User: This nanobody covers an acidic stretch of helices and neighbouring loops on a Tsi6 domain-containing protein from a Xanthomonadales bacterium.

Target: MCSWYIETRAEFFEVLDRAITQVQARCNAVPAQPMYRSILRQLQAMQAWTADGRTPLEAERDRIDIGLIAIREIDPQDDDDNADLHELLVQLGGYFEEWPDDETPIPEASETGSPGAD

Starting nanobody: QVQLVESGGGLVQAGGSLRLSCAASGRAGYIPTTGWFRQAPGKERESVAAIRSYDDRTHYADSVKGRFTISRDNSKNTVYLQMNSLKPEDTAVYYCAASHRPRGMKESYYKYWGQGTQVTVSS

A model of the two together, with the target as the first chain:
């Protein structure tokens, strides 16, 4: 079982791009399914609201429920593509809701530590 | 925007059991991760257990594995910690905590915290 989590702002944007690509493909494949179009609009809004390092407003974060949609509607047990998309959307939703400080490692700090005490 | 209230603490003899509850309100339906932490007198707060609400994946501190079980109510918004085979060293204030990020047990991941409930295990 592979465990991964969005930890840095760069990772958030990489995962966001991946999710947009996957959901766009689903919109194209099943155009009658409004769920994927709703998810796509939310992902694109997240992208727009965070452009150029902008911090999303609480009201903007309140409008995003892609993680809940994934939990309710995208069964990770159906196939590997569903499991991947499900996890991307849950991870993005959670990160966007909290919008934590960027945790990108600082290279000089990582070079000063000996193994040990932590 | 999320409020957590612990309950179920109390005094119990060694070998006994208690069940803690964590009730969440506000936007709790969007909270994928809930955890329990504890702080004994004079010690740093430590992680105990965590659960991801959407797949029920659980994590436990080594000191409680096999004795404690974290679970959630399918009806929503409540997470439990069943504590069995209690020992005096389990004496602590137990805190419920929640995070929008679906991550394990690291304290810094948790944005929302309850006020705690006391558990005292007598020998």
């Amino acid at each position: 079982m592979c465990s991964w989590y969005i930890e840095t702002r760069a990772e958030f944007f990489e995962v966001l791009d991946r999710a947009i690509t996957q959901v766009q493909a689903r919109c194209n494949a099943v155009p009658a399914q409004p769920m994927y179009r709703s998810i796509l609009r939310q992902l694109q809004a997240m992208q727009a609201w965070t452009a150029d390092g902008r911090t999303p407003l609480e009201a903007e974060r309140d409008r995003i429920d892609i993680g809940l949609i994934a939990i309710r509607e995208i069964d990770p047990q159906d196939d590997d593509d569903n499991a991947d998309l499900h996890e991307l959307l849950v991870q993005l939703g959670g990160y966007f809701e909290e919008w934590p400080d960027d945790e990108t490692p600082i290279p000089e700090a990582s070079e000063t530590g000996s193994p040990g005490a932590d | 925007q999320v409020q957590l209230v612990e309950s179920g603490g109390g005094l119990v003899q060694a070998g006994g059991s208690l069940r803690l509850s964590c009730a969440a309100s506000g936007r709790a339906g969007y909270i994928p991760t809930t955890g329990w932490f504890r702080q004994a007198p004079g010690k740093e707060r430590e992680s105990v257990a965590a659960i991801r609400s959407y797949d029920d994946r659980t994590h436990y501190a080594d000191s409680v594995k096999g004795r404690f079980t974290i679970s959630r109510d399918n009806s929503k918004n409540t997470v439990y910690l069943q504590m069995n085979s209690l020992k005096p060293e389990d004496t602590a204030v137990y805190y419920c905590a929640a995070s929008h990020r679906p991550r394990g047990m690291k304290e810094s991941y948790y944005k929302y915290w309850g006020q705690g409930t006391q558990v005292t295990v007598s020998s």

How should I read the results?

Reply: Structures and binding effects alike are a model's predictions, plausible but unmeasured. Numbering is sequential along each chain. Every mutation is in the nanobody, and each design is compared with the parent, the best so far.

User: What do Y54Q, R57K and P102S do?

Reply: In CDR2, Y54 rests against target I71, H86 and V90, and R57 against M1. CDR3's P102 meets target V90 and Q91. The design ranks lower, with no reliable placement. Losing both rings may weaken the greasy contact around V90.

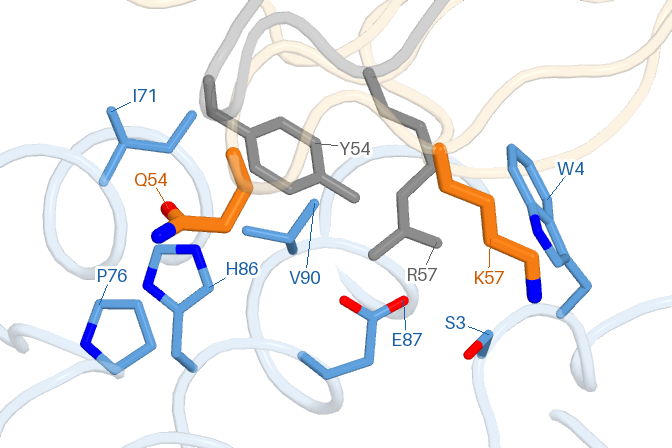
Y54Q and R57K near target I71, H86 and V90, with old side chains gray, new ones orange and target residues blue. Here and below, any dashes link polar atoms that lie close in one sampled model; the discussion ignores those that don't recur across predictions.

User: And R27F, Y30L, Y54F and R103L?

Reply: In CDR1, R27 pairs with target D62 and E97, and Y30 touches L68. Y54 covers the V90 patch, while R103 meets target Y5 and E7. This underperforms in silico. Its pose is uncertain, but removing salt bridges to an acidic surface could be costly.

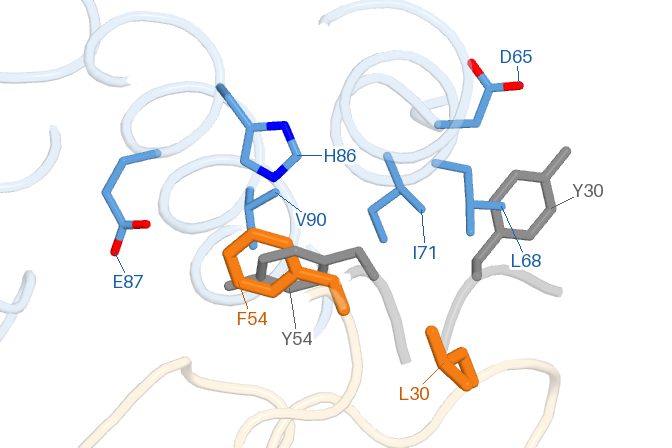
Y54F and Y30L near target L68, I71, H86 and V90.

User: What about Y30V, R52V and K111Y?

Reply: Y30 leans on target L68, R52 pairs with E87, and K111 grazes E98. The result ranks below the parent and lacks a dependable pose. Lost positive charge is one possible cause.

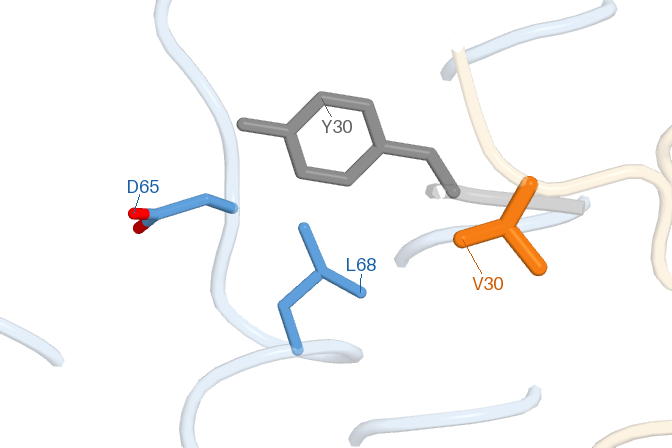
Y30V near target D65 and L68.

User: Suppose we make Y30S, R52N, Y54T and H100D?

Reply: The first three positions touch target L68, E87 and the V90 patch, respectively. H100 lies along target G94, E97 and E98. The design underperforms, with its placement unresolved. Aspartate beside glutamates would probably be repelled.

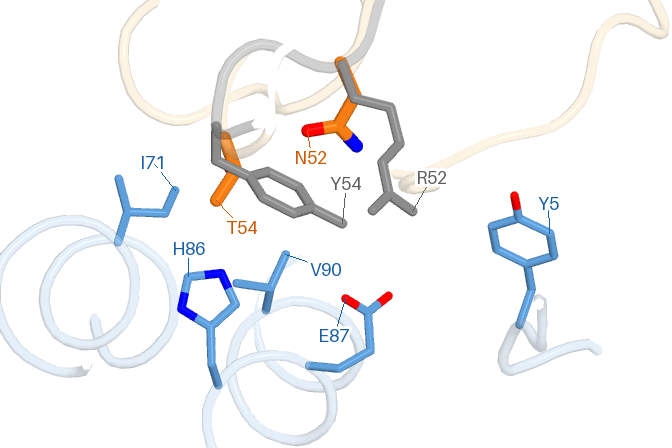
Y54T and R52N near target H86, E87 and V90, with the variant laid onto the parent's pose.

User: How do R101L, P102L and R103M fare?

Reply: In this CDR3 stretch, R101 touches target E98 and pairs with E103, P102 meets V90 and Q91, and R103 reaches Y5 and E7. They rank lower together. No trustworthy pose emerges; perhaps the stretch becomes too greasy for its acidic surroundings.

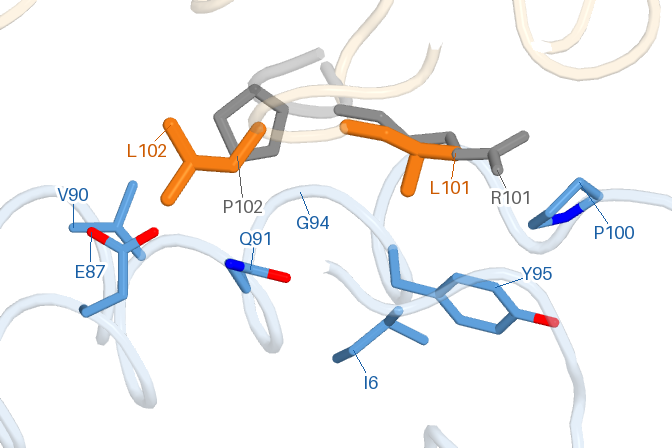
R101L and P102L near target V90, Q91, G94 and Y95.

User: What happens with Y30H and R101K?

Reply: Y30 contacts target L68, and R101 contacts E98 and E103. The pair underperforms, again without a clear pose. Lysine keeps the charge, so arginine's shape or tyrosine's bulk may matter here.

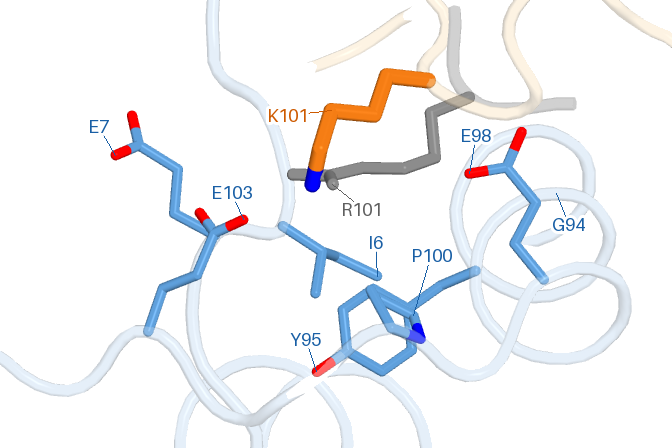
R101K near target Y95, E98 and E103, with the variant laid onto the parent's pose.

User: And R52I, Y54I, R101S and K111N?

Reply: R52, R101 and K111 face target E87, E103 and E98, respectively, and Y54 covers the V90 patch. The ranking falls. The pose is unsettled, so lost charge and lost aromatic surface are only candidate explanations.

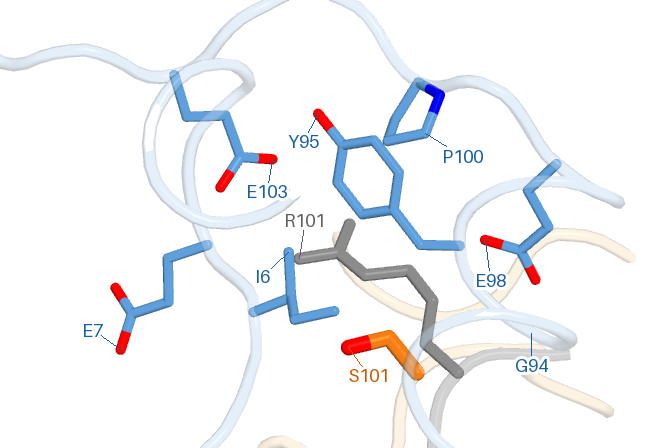
R101S near target Y95, E98 and E103, with the variant laid onto the parent's pose.

User: What of H100S with P102I?

Reply: H100 lines target G94, E97 and E98, also hydrogen-bonding to E98 through its backbone. P102 touches target V90 and Q91. This ranks lower, with no convincing placement. Serine may offer too little surface, or isoleucine too much bulk. The starting design remains the parent.

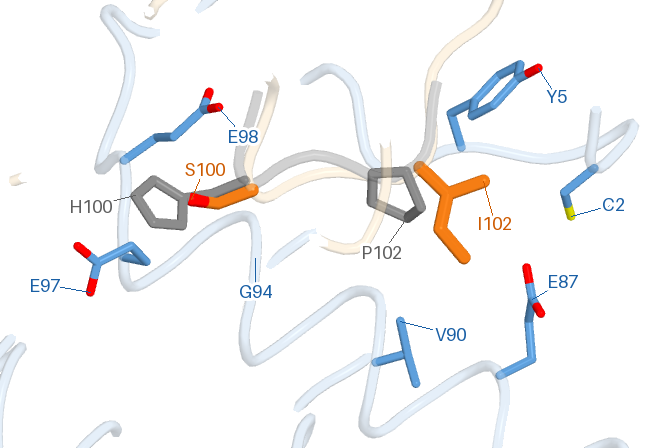
P102I and H100S near target V90, G94, E97 and E98.

User: How about G29Y, P32L, S99T and R103V?

Reply: G29 skims target L68, P32 has no lasting contact, S99 hydrogen-bonds to E98, and R103 meets Y5 and E7. The design outperforms by a wide margin in silico and becomes the parent. Y29 and L32 only brush the target, T99 keeps the hydrogen bond, and V103 retains target Y5 but gives up E7. Nanobody K106 replaces R101 as the partner of target E103, and P102's backbone now bonds to Q91. The loops may sit better, though no single mutation can be credited.

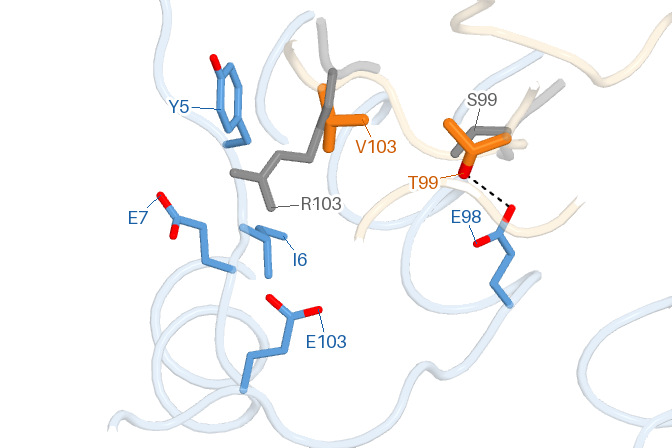
R103V and S99T near target Y5, E7 and E98.

User: From there, H100F and P102A?

Reply: H100 lies against target E97 and E98, and P102 against V90 and Q91. The design ranks level with the parent, which stays. F100 reproduces histidine's contacts, while A102 keeps just the backbone bond to target Q91, and R52 loses E87. The preserved backbone bonds may explain the tolerance.

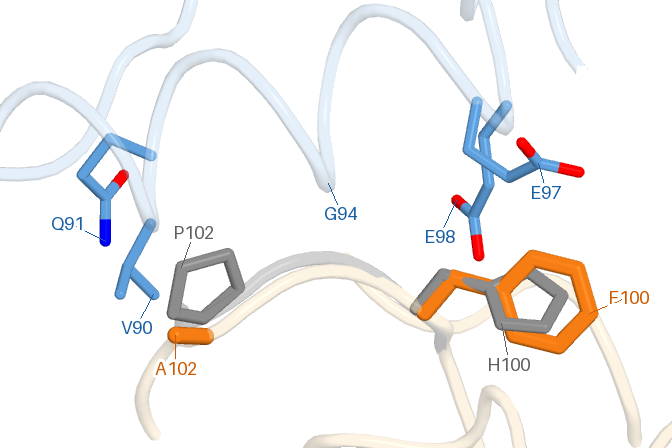
H100F and P102A near target V90, Q91, E97 and E98.

User: What do Y29D, R52F, H100F and K106A give?

Reply: Y29 grazes target L68, R52 pairs with E87, H100 lines E97 and E98, and K106 pairs with E103. This ranks far lower. F100 holds its contacts, but D29, F52 and A106 make no stable ones. Removing positive charge while adding negative charge probably suits this acidic face poorly.

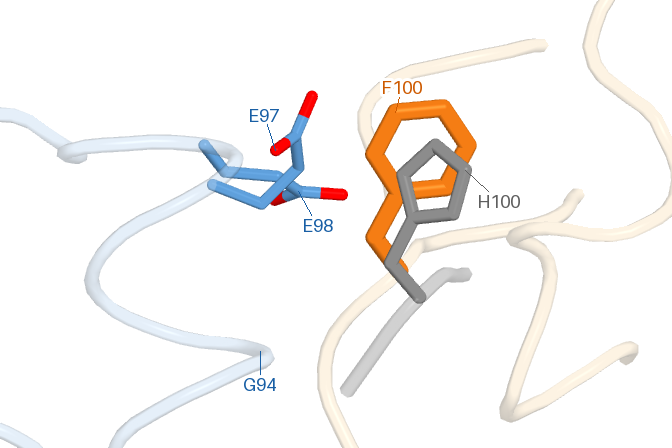
H100F near target G94, E97 and E98.

User: And Y30K with P102A?

Reply: Y30 sits against target L68, and P102 against V90 and Q91. The pair outperforms the parent and is carried forward. K30 forms a salt bridge with target E97, and A102 keeps the backbone bond to Q91. The new charge pair is a plausible cause, although lysine is never tested alone.

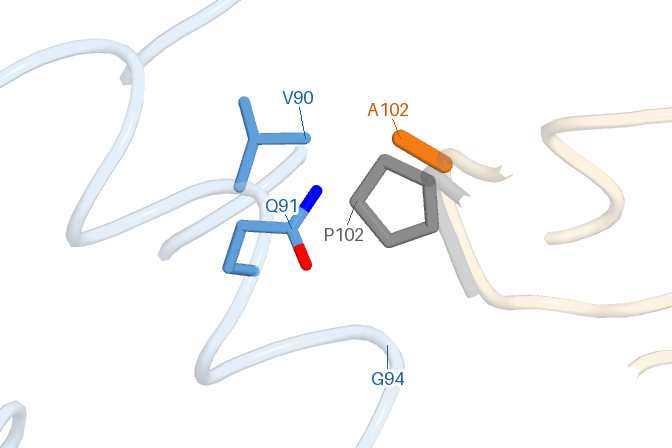
P102A near target V90, Q91 and G94.

User: What about K30Y, T99S, H100F and A102P?

Reply: K30 pairs with target E97, T99 and H100 hydrogen-bond to E98, and A102's backbone bonds to Q91. The design underperforms badly. The pose shifts: Y30 spreads across target G67, V90, G93, G94 and E97, and P102 moves to Y5. Nanobody Y54 leaves V90, and K111 nears the like-charged target R61. Tyrosine's broad contact apparently fails to repay the disruption.

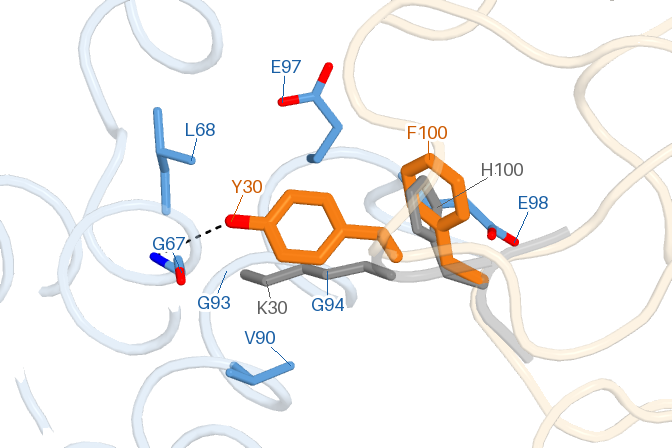
K30Y and H100F near target V90, G94, E97 and E98, with the parent laid onto the new pose.

User: How do R52L, H100F and M105P do?

Reply: In this parent, R52 only brushes target Y5, H100 lies along E97 and E98, and M105 has no persistent contact. The design ranks higher and takes over as parent. L52 settles against target M1 and C2, F100 keeps the backbone bond to E98, and K30 also reaches D62. P105 makes no lasting contact but might stiffen CDR3. Leucine plausibly suits the target's nonpolar N-terminal side chains, though the mutations' effects are inseparable.

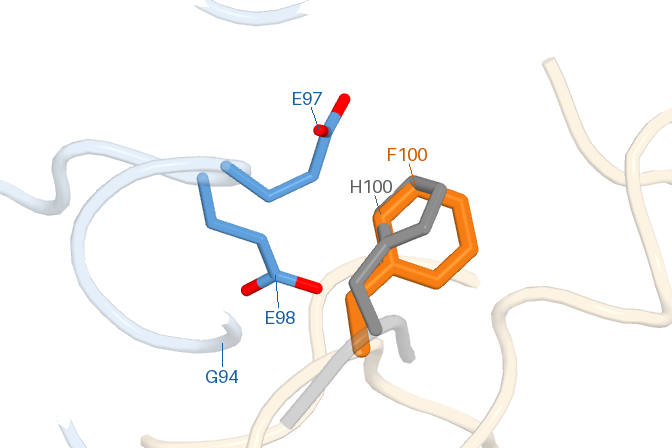
H100F near target G94, E97 and E98.

User: And K30R with T99D?

Reply: K30 bridges target D62 and E97, and T99 hydrogen-bonds to E98. The ranking drops steeply. R30 keeps target E97 but misses D62, D99 sits near the negative E98, and A102 loses its bond to Q91. Trading a hydrogen bond for repulsion is a likely contributor.

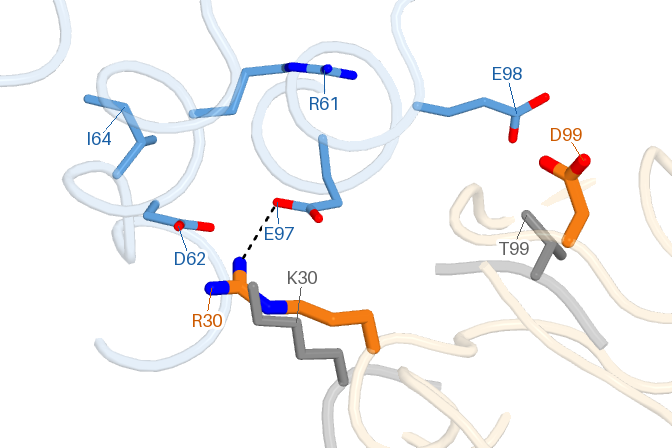
K30R and T99D near target D62, E97 and E98.

User: What about A50V, L52R, Y54D and S108F?

Reply: A50 touches target M1, L52 touches M1 and C2, Y54 covers I71, H86 and V90, and S108 skims E103. This underperforms the parent. V50 loses its contact, R52 pairs with target E87, and F108 still only skims. D54 keeps target I71 and hydrogen-bonds to H86, but leaves V90 and approaches E87. Lost nonpolar contact and repulsion probably outweigh the salt bridge.

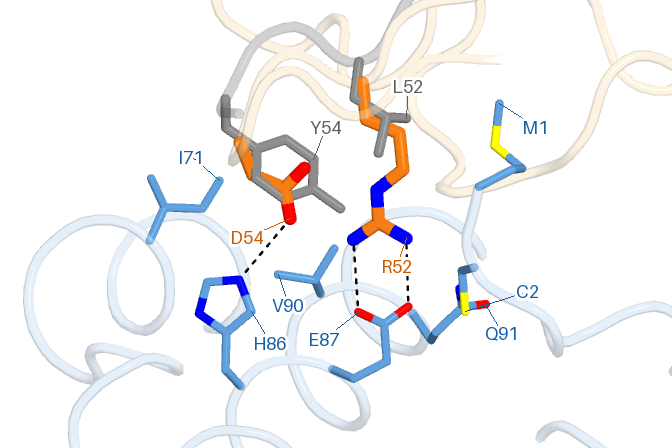
Y54D and L52R near target M1, C2, H86, E87 and V90.

User: Which design is best overall?

Reply: The one carrying G29Y, Y30K, P32L, R52L, S99T, H100F, P102A, R103V and M105P. It ranks far above the start, with a confidently predicted interface.

Final nanobody: QVQLVESGGGLVQAGGSLRLSCAASGRAYKILTTGWFRQAPGKERESVAAILSYDDRTHYADSVKGRFTISRDNSKNTVYLQMNSLKPEDTAVYYCAATFRAVGPKESYYKYWGQGTQVTVSS

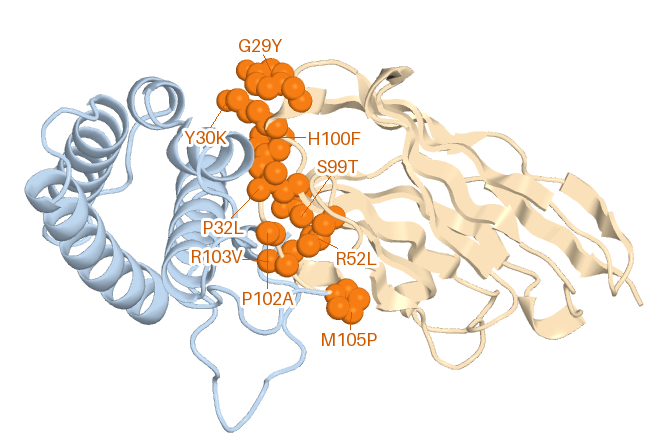
The final complex, with the target pale blue, the nanobody pale orange and side chains that differ from the start as orange spheres.

User: What does this target want from a binder?

Reply: The predictions favor positive side chains facing its acids: nanobody R27 and K30 at target D62, K30 also at E97, and R57 at E87. They favor nonpolar or aromatic cover elsewhere: Y54 over target I71, H86 and V90, Y29 at L68, L52 at M1 and C2, and V103 at Y5.

CDR3 centres on target E98, with a small hydroxyl side chain at nanobody position 99, a ring at 100 and arginine at 101. Alanine suffices at 102, whose backbone bonds to target Q91.

The predictions disfavor aspartate near the target's acids, stripping several positive charges at once, and giving up Y54. Since mutations always come in groups, each single-position preference remains an inference.